# Substitutions in a minibinder against PduA

The target was the bacterial microcompartment shell protein PduA.

Target sequence: MQQEALGMVETKGLTAAIEAADAMVKSANVMLVGYEKIGSGLVTVIVRGDVGAVKAATDAGAAAARNVGEVKAVHVIPRPHTDVEKILPKGISQ

Starting binder sequence: SPEEEKEFERIVEEELPAAKKAMKGYSKKEVREYLKLLAKEAKKNGMSPAAFRVFLRAYIAMLAQ

Co-folded model of the target and the binder:
């Protein structure tokens, strides 16, 4: 019933990423997928859960990260709906 | 930037085989267009190409489950 989603907070620096990850898992029912240093001092934190929980987590995580550092990006992608073909160009698939 | 645009395109093509496997019942072309849409949204949100690669891989793993 609930749509699954993946969310992320991209920060400048590890300290902000740790604060984001902590806030994300404490504020909503989400699972931490992990976090990775991606170069140039940037770190990405990724969580998974239902879409409502993931949106709440990324909002809280970004807010917490901003208290100690800089947030570069926040993004949420829901699991594709059964109507994925509605978002694809019709002339390409068949 | 033009260089970032090319890197997003490269990431889509690099991850396409795994995405195709995870999205059974869709053609390779359909999957490619969906990944391009995901890249477009990531760029709109200011995500770096490297962050997009990590995020896309996690997304594909979720779809495969």
């Amino acid at each position: 019933m609930q749509q699954e989603a993946l969310g992320m907070v991209e920060t400048k620096g590890l300290t902000a990423a740790i604060e984001a990850a902590d806030a994300m898992v404490k504020s909503a029912n989400v699972m931490l997928v992990g976090y990775e240093k991606i170069g140039s001092g940037l770190v990405t934190v990724i969580v998974r859960g239902d879409v409502g929980a993931v949106k709440a987590a990324t909002d809280a995580g970004a807010a917490a990260a901003r208290n100690v550092g800089e947030v570069k990006a926040v993004h949420v992608i829901p699991r594709p709906h059964t109507d994925v073909e509605k978002i694809l160009p019709k002339g390409i698939s068949q | 930037s033009p260089e970032e645009e090319k890197e997003f395109e490269r990431i889509v093509e690099e991850e396409l085989p795994a995405a195709k496997k995870a999205m059974k019942g869709y053609s390779k072309k359909e999957v490619r267009e969906y990944l391009k849409l995901l890249a477009k949204e990531a760029k709109k949100n200011g995500m770096s190409p490297a962050a997009f690669r990590v995020f896309l891989r996690a997304y594909i793993a979720m779809l495969a489950q």

Every structure and every effect on binding described here was predicted computationally rather than measured.

## Phe55→Leu

Phe55→Leu, in helix 3 of the starting binder, was predicted to be damaging. The phenylalanine had rested on PduA's strand residues Leu6, Gly7, Met8, Ile46, His75 and Ile77. Leucine may have covered this broad patch less well, but the mutant could not be placed reliably. The starting design remained the current lead.

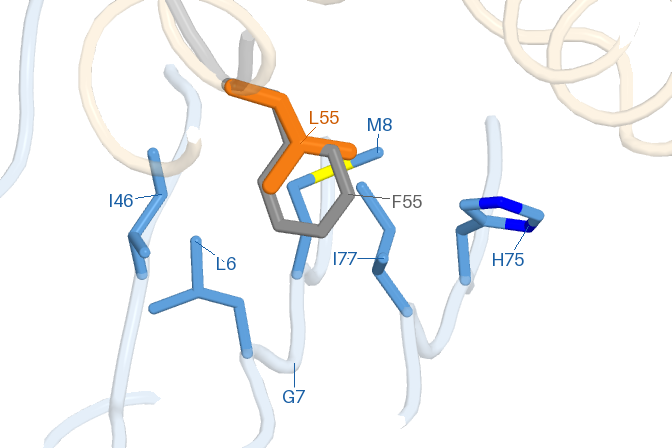
Binder Phe55→Leu, with the old side chain gray, the new one orange and target residues, including Leu6, Met8 and Ile77, blue. Only one of the repeated predictions is pictured each time, with dashes for its possible hydrogen bonds; some don't hold up in repeat predictions, and the text doesn't count them.

## Tyr26→Trp

Tyr26→Trp, in a binder loop, was predicted to be advantageous. Tyrosine had contacted only PduA's Val84, whereas tryptophan also reached its Pro80, Ile87 and Leu88, suggesting that the larger ring buried more hydrophobic surface. Binder Glu30 also gained contact with target Val84, while binder Phe55 lost target His75. This mutant became the current lead.

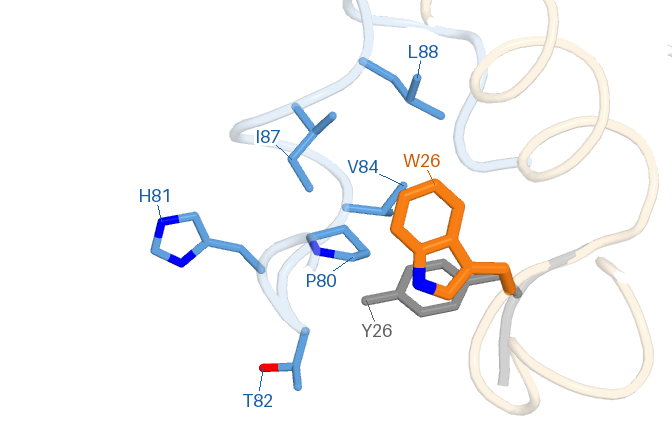
Binder Tyr26→Trp beside target Pro80, Val84, Ile87 and Leu88.

## Lys29→Glu

In helix 2, Lys29→Glu was predicted to be damaging. Lysine had only grazed PduA's Gly91, Ile92 and Gln94, and glutamate made no lasting contact. Binder Asn45 also stopped packing against target His75. These small changes did not clearly explain the cost of reversing the charge, and Lys29 stayed.

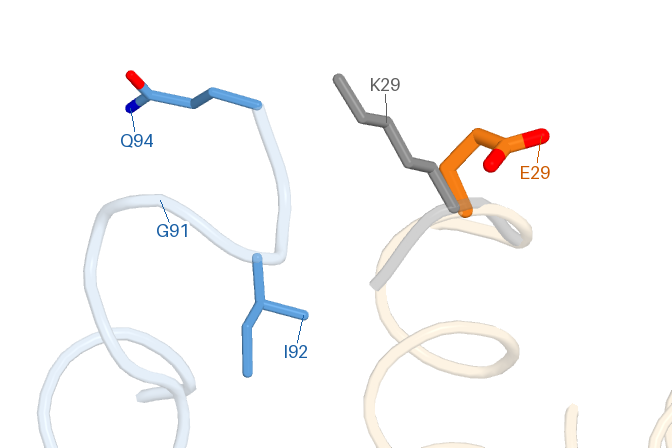
Binder Lys29→Glu near target Gly91, Ile92 and Gln94.

## Met62→Tyr

The prediction for Met62→Tyr, in helix 3, was strongly damaging. Tyrosine kept most of methionine's contacts and added hydrogen bonds to PduA's Glu4 and Ala5 backbone. However, it lost packing against target Arg79, as did binder Tyr59 against target Pro78. The rigid ring perhaps fitted less well than flexible methionine, which was retained.

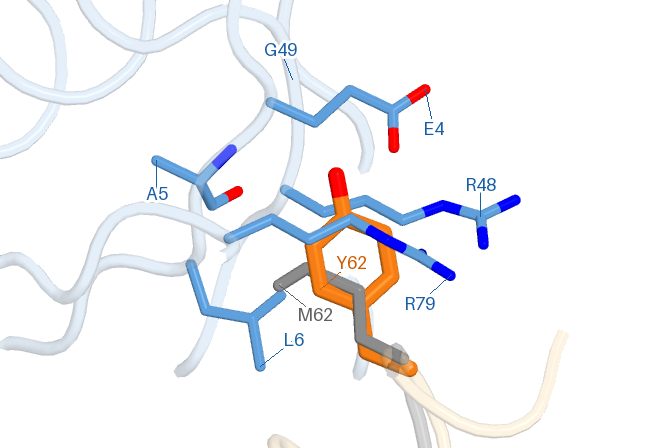
Binder Met62→Tyr among target Glu4, Ala5, Leu6, Arg48 and Arg79.

## Tyr59→Ile

Tyr59→Ile, a turn earlier in helix 3, was predicted to be severely damaging and was dropped. Tyrosine had lain against PduA's Leu6, Ile77 and Pro78 and hydrogen-bonded to that proline's backbone. Isoleucine offered neither the flat ring nor the hydroxyl, a possible reason why no dependable complex emerged.

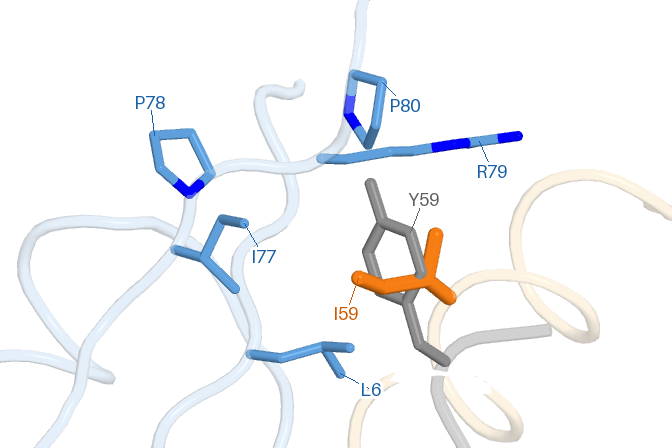
Binder Tyr59→Ile with target Leu6, Ile77 and Pro78.

## Asn45→Gln

Asn45→Gln lengthened a helix 2 side chain and was predicted to be highly damaging. Asparagine had hydrogen-bonded to PduA's His75. The extra methylene may have put the amide out of register with that partner, although the mutant's position on the target was uncertain. Asn45 was kept.

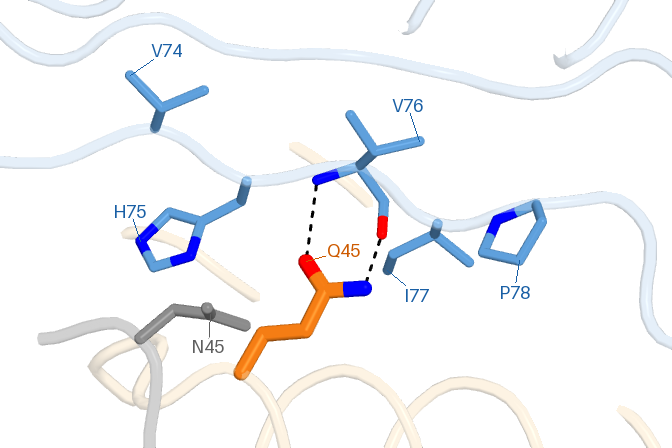
Binder Asn45→Gln near target Val74, His75 and Val76.

## Leu38→Tyr

Also in helix 2, Leu38→Tyr came out as strongly damaging in the prediction. Leucine had made a hydrophobic contact with PduA's Ile77. A longer ring with a polar tip may have crowded that spot, but there was no trustworthy bound structure to confirm this. The current lead was unchanged.

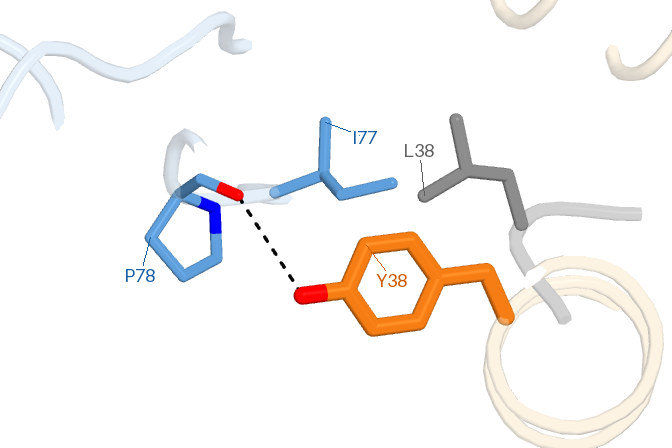
Binder Leu38→Tyr beside target Ile77 and Pro78.

## Phe55→Thr

Phe55→Thr, in helix 3, was predicted to be severely damaging and was discarded. In the current lead, the ring had spanned PduA's Leu6, Gly7, Met8, Ile46 and Ile77. The mutant found no convincing placement, plausibly because threonine was too small and polar for this patch.

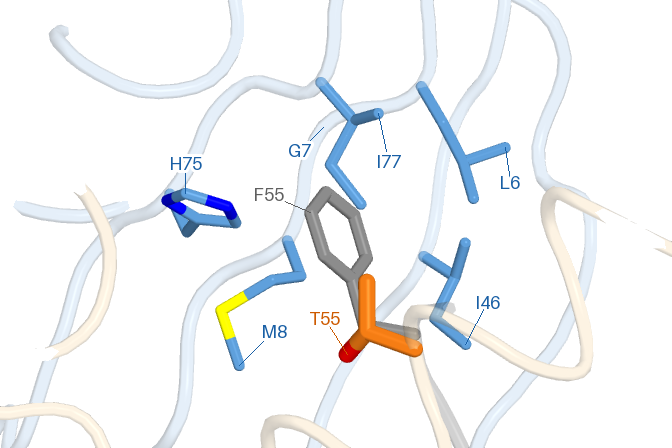
Binder Phe55→Thr with target Leu6, Met8, Ile46 and Ile77.

## Ala50→Gly

Ala50→Gly removed a methyl group from helix 3 and was predicted to be advantageous. Alanine had pressed against PduA's Ile38, which glycine scarcely reached. Meanwhile, binder Ala51, Val54 and Phe55 gained contacts with target Thr44, Ile38 and His75, respectively. The helix may have seated better, offsetting glycine's usual cost to helical stability. The mutant became the current lead, carrying Trp26 and Gly50.

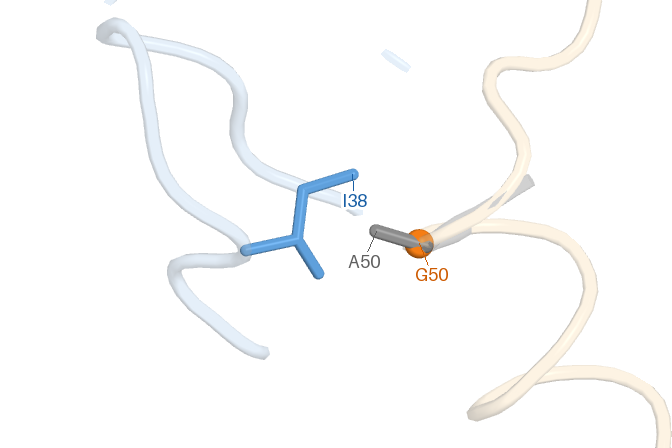
Binder Ala50→Gly next to target Ile38.

## Ser48→Thr

In the loop before helix 3, Ser48→Thr was predicted to be damaging. Threonine preserved serine's backbone and side-chain hydrogen bonds to PduA's Glu10 and added packing against target Glu10, Leu42 and Lys72. Yet binder Ala51 lost target Thr44, so the added methyl may have nudged the adjoining helix away. Serine stayed.

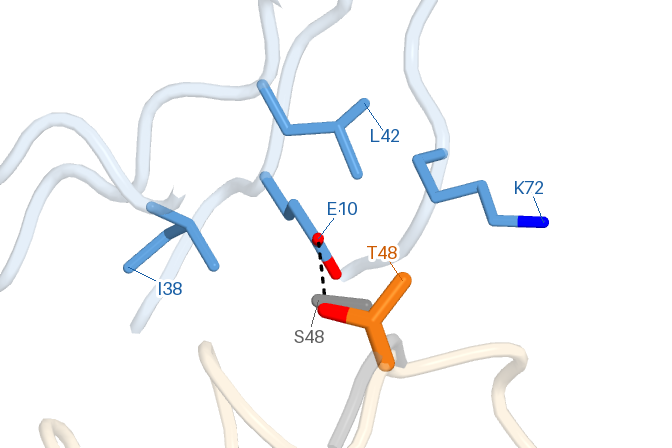
Binder Ser48→Thr among target Glu10, Leu42 and Lys72.

## Met62→Arg

A strongly damaging effect was predicted for Met62→Arg in helix 3. Methionine had nestled among PduA's Glu4, Leu6, Arg48 and Arg79. Those arginines could have repelled another positive charge despite the nearby glutamate, though the mutant's binding geometry was unresolved. The substitution was rejected.

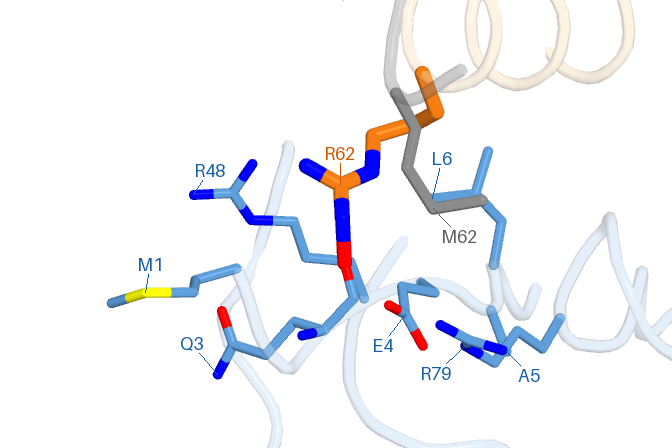
Binder Met62→Arg with target Glu4, Leu6, Arg48 and Arg79.

## Tyr59→Ala

Tyr59→Ala, in helix 3, was predicted to be damaging and was not kept. Alanine only brushed PduA's Leu6 and Ile77 and lost both the packing and the hydrogen bond at target Pro78. Binder Val54 also lost target Ile38. The penalty was milder than for isoleucine in an earlier lead, suggesting that shape mattered as well as size.

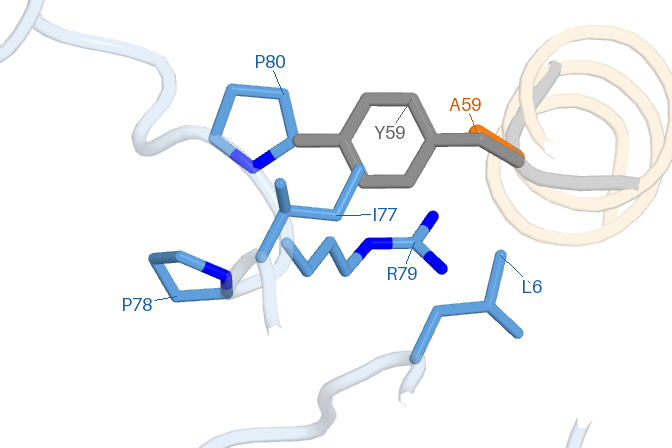
Binder Tyr59→Ala beside target Leu6, Ile77 and Pro78.

## Ala58→Ile

Ala58→Ile, in helix 3, was predicted to be highly damaging. Alanine had touched PduA's Ile46, and isoleucine additionally reached its Leu6 and Val33. Binder Tyr59 gained target Pro80, but binder Gln65 lost its hydrogen bond to target Arg48. The added bulk may have displaced the end of the helix. Alanine was retained.

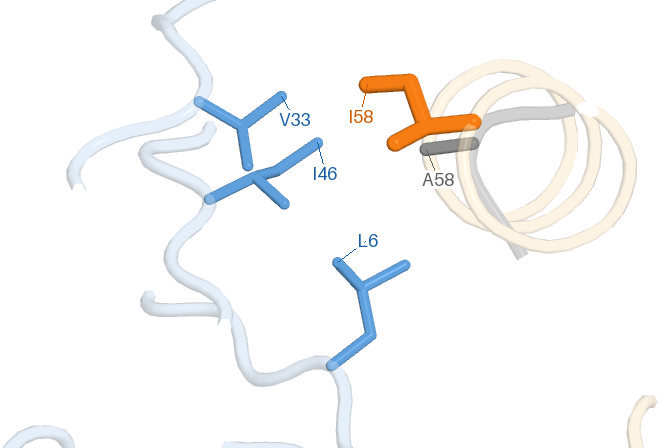
Binder Ala58→Ile with target Leu6, Val33 and Ile46.

## Asn45→Leu

The helix 2 substitution Asn45→Leu was predicted to be severely damaging and was set aside. Leucine lay against PduA's His75 but could not form asparagine's hydrogen bond. Together with the glutamine mutant, this suggested a need for a polar group at a particular reach.

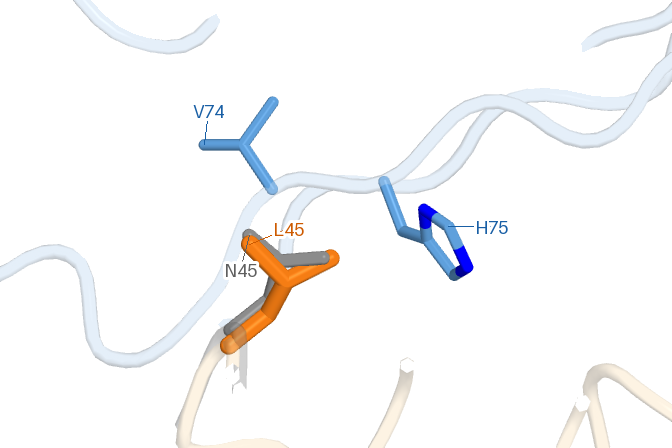
Binder Asn45→Leu next to target Val74 and His75.

## Ala42→Tyr

For Ala42→Tyr, in helix 2, the predicted effect was strongly damaging. Alanine had made only marginal contact with PduA's His75, and the mutant could not be positioned with confidence. There may have been too little room for a ring, either at the interface or within the binder. Ala42 stayed.

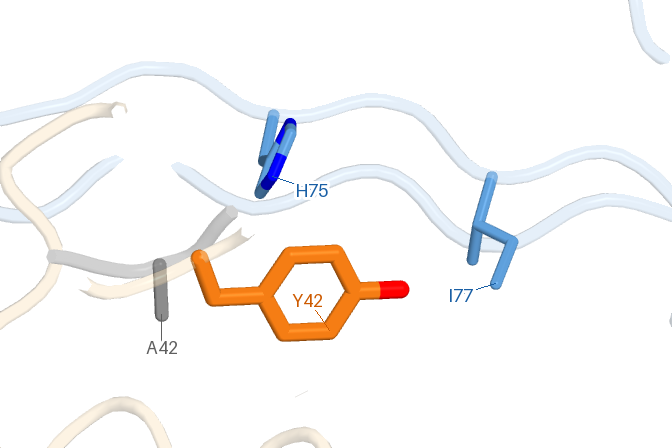
Binder Ala42→Tyr near target His75 and Ile77.

## Ala51→Ser

Ala51→Ser, in helix 3, was predicted to be advantageous. Serine kept alanine's contacts with PduA's Glu10 and Thr44 and added a hydrogen bond to that glutamate, probably reinforcing binder Ser48 with little extra bulk. Binder Lys29 gained target Ile92, while binder Val54 lost target Ile38. Ser51 joined Trp26 and Gly50 in the current lead.

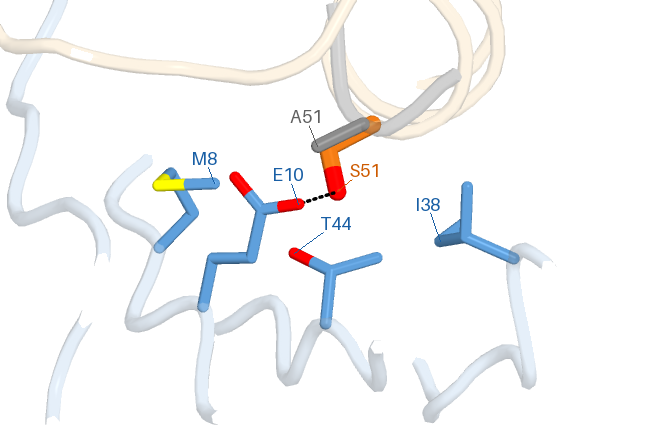
Binder Ala51→Ser among target Met8, Glu10, Ile38 and Thr44.

## Leu63→Asp

Near the end of helix 3, Leu63→Asp was predicted to be highly damaging. Leucine had leaned on PduA's Arg79 and Pro80, whereas the mutant had no well-defined bound arrangement. Lost nonpolar packing probably outweighed any attraction between aspartate and the arginine. Leucine was kept.

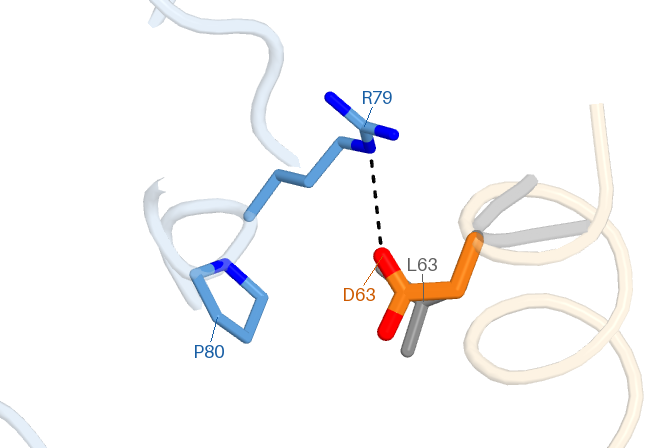
Binder Leu63→Asp beside target Arg79 and Pro80.

## Phe55→Met

Phe55→Met, in helix 3, was predicted to be damaging and was dropped. Methionine contacted PduA's Met8, His75 and Ile77 but gave up its Leu6, Gly7 and Ile46, apparently covering only one side of the patch. Binder Lys29 and Glu33 also lost target Ile92, and binder Tyr34 lost target Leu88.

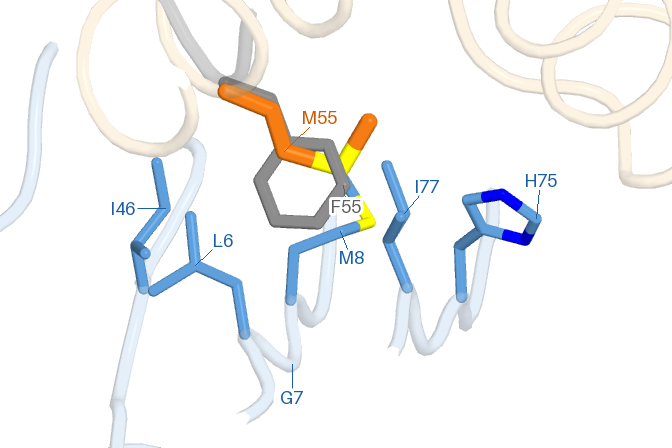
Binder Phe55→Met with target Leu6, Met8, Ile46, His75 and Ile77.

## Phe55→Leu alongside Trp26, Gly50 and Ser51

Made in the current lead, Phe55→Leu was predicted to be tolerated, with essentially no change. Leucine held PduA's Leu6, Met8, Ile46 and Ile77, missing only its Gly7. Binder Val54 gained target Ile46, while binder Tyr34 lost target Leu88. The accumulated substitutions may have cushioned a change that had hurt the starting design. With no gain, Phe55 stayed.

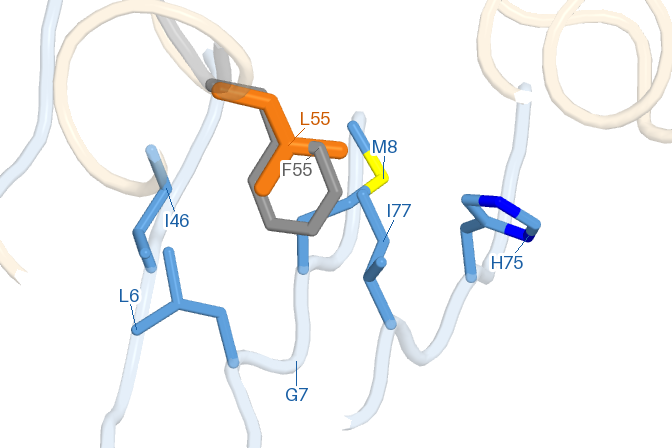
Binder Phe55→Leu among target Leu6, Gly7, Met8, Ile46 and Ile77.

## Tyr26→Trp, Ala50→Gly and Ala51→Ser together

The best design carried these three substitutions, together predicted to be strongly advantageous over the start, and its interface was modelled with confidence.

Final binder sequence: SPEEEKEFERIVEEELPAAKKAMKGWSKKEVREYLKLLAKEAKKNGMSPGSFRVFLRAYIAMLAQ

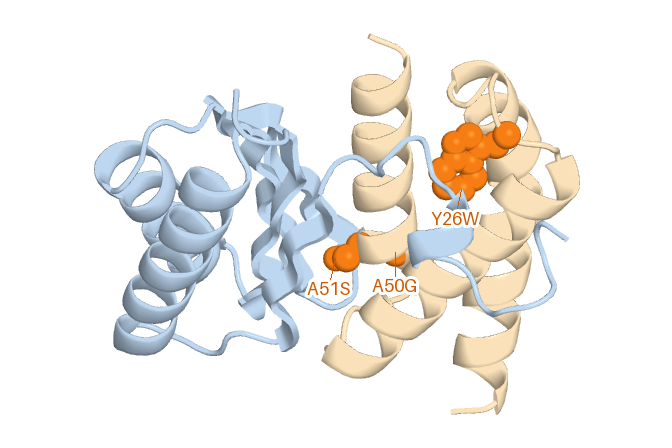
The final complex, with PduA pale blue, the binder pale orange and the side chains that differ from the start as orange spheres.

## What the predictions favored against PduA

The predictions favored hydrophobic coverage of the strands around PduA's Leu6, Met8, Ile46 and Ile77. Binder position 55 suited phenylalanine, with leucine tolerated only in the improved design. Binder Tyr59 supplied a ring and a hydrogen bond to the target's Pro78 backbone. The binder's Leu38, Met62 and Leu63 extended the nonpolar packing, and its large Trp26 ring covered target Pro80, Val84 and Ile87.

The favored polar side chains were short: binder Asn45 for target His75, and binder Ser48 and Ser51 for target Glu10. Small residues were preferred at binder positions 42, 50 and 58.

On the binder, the predictions argued against tyrosine at 38, 42 or 62, extra bulk at 48 or 58, threonine or methionine at 55, and the charged replacements Glu29, Arg62 and Asp63. Added contacts alone were a poor guide, since several larger side chains touched more of PduA while neighboring interactions were lost and predicted binding worsened.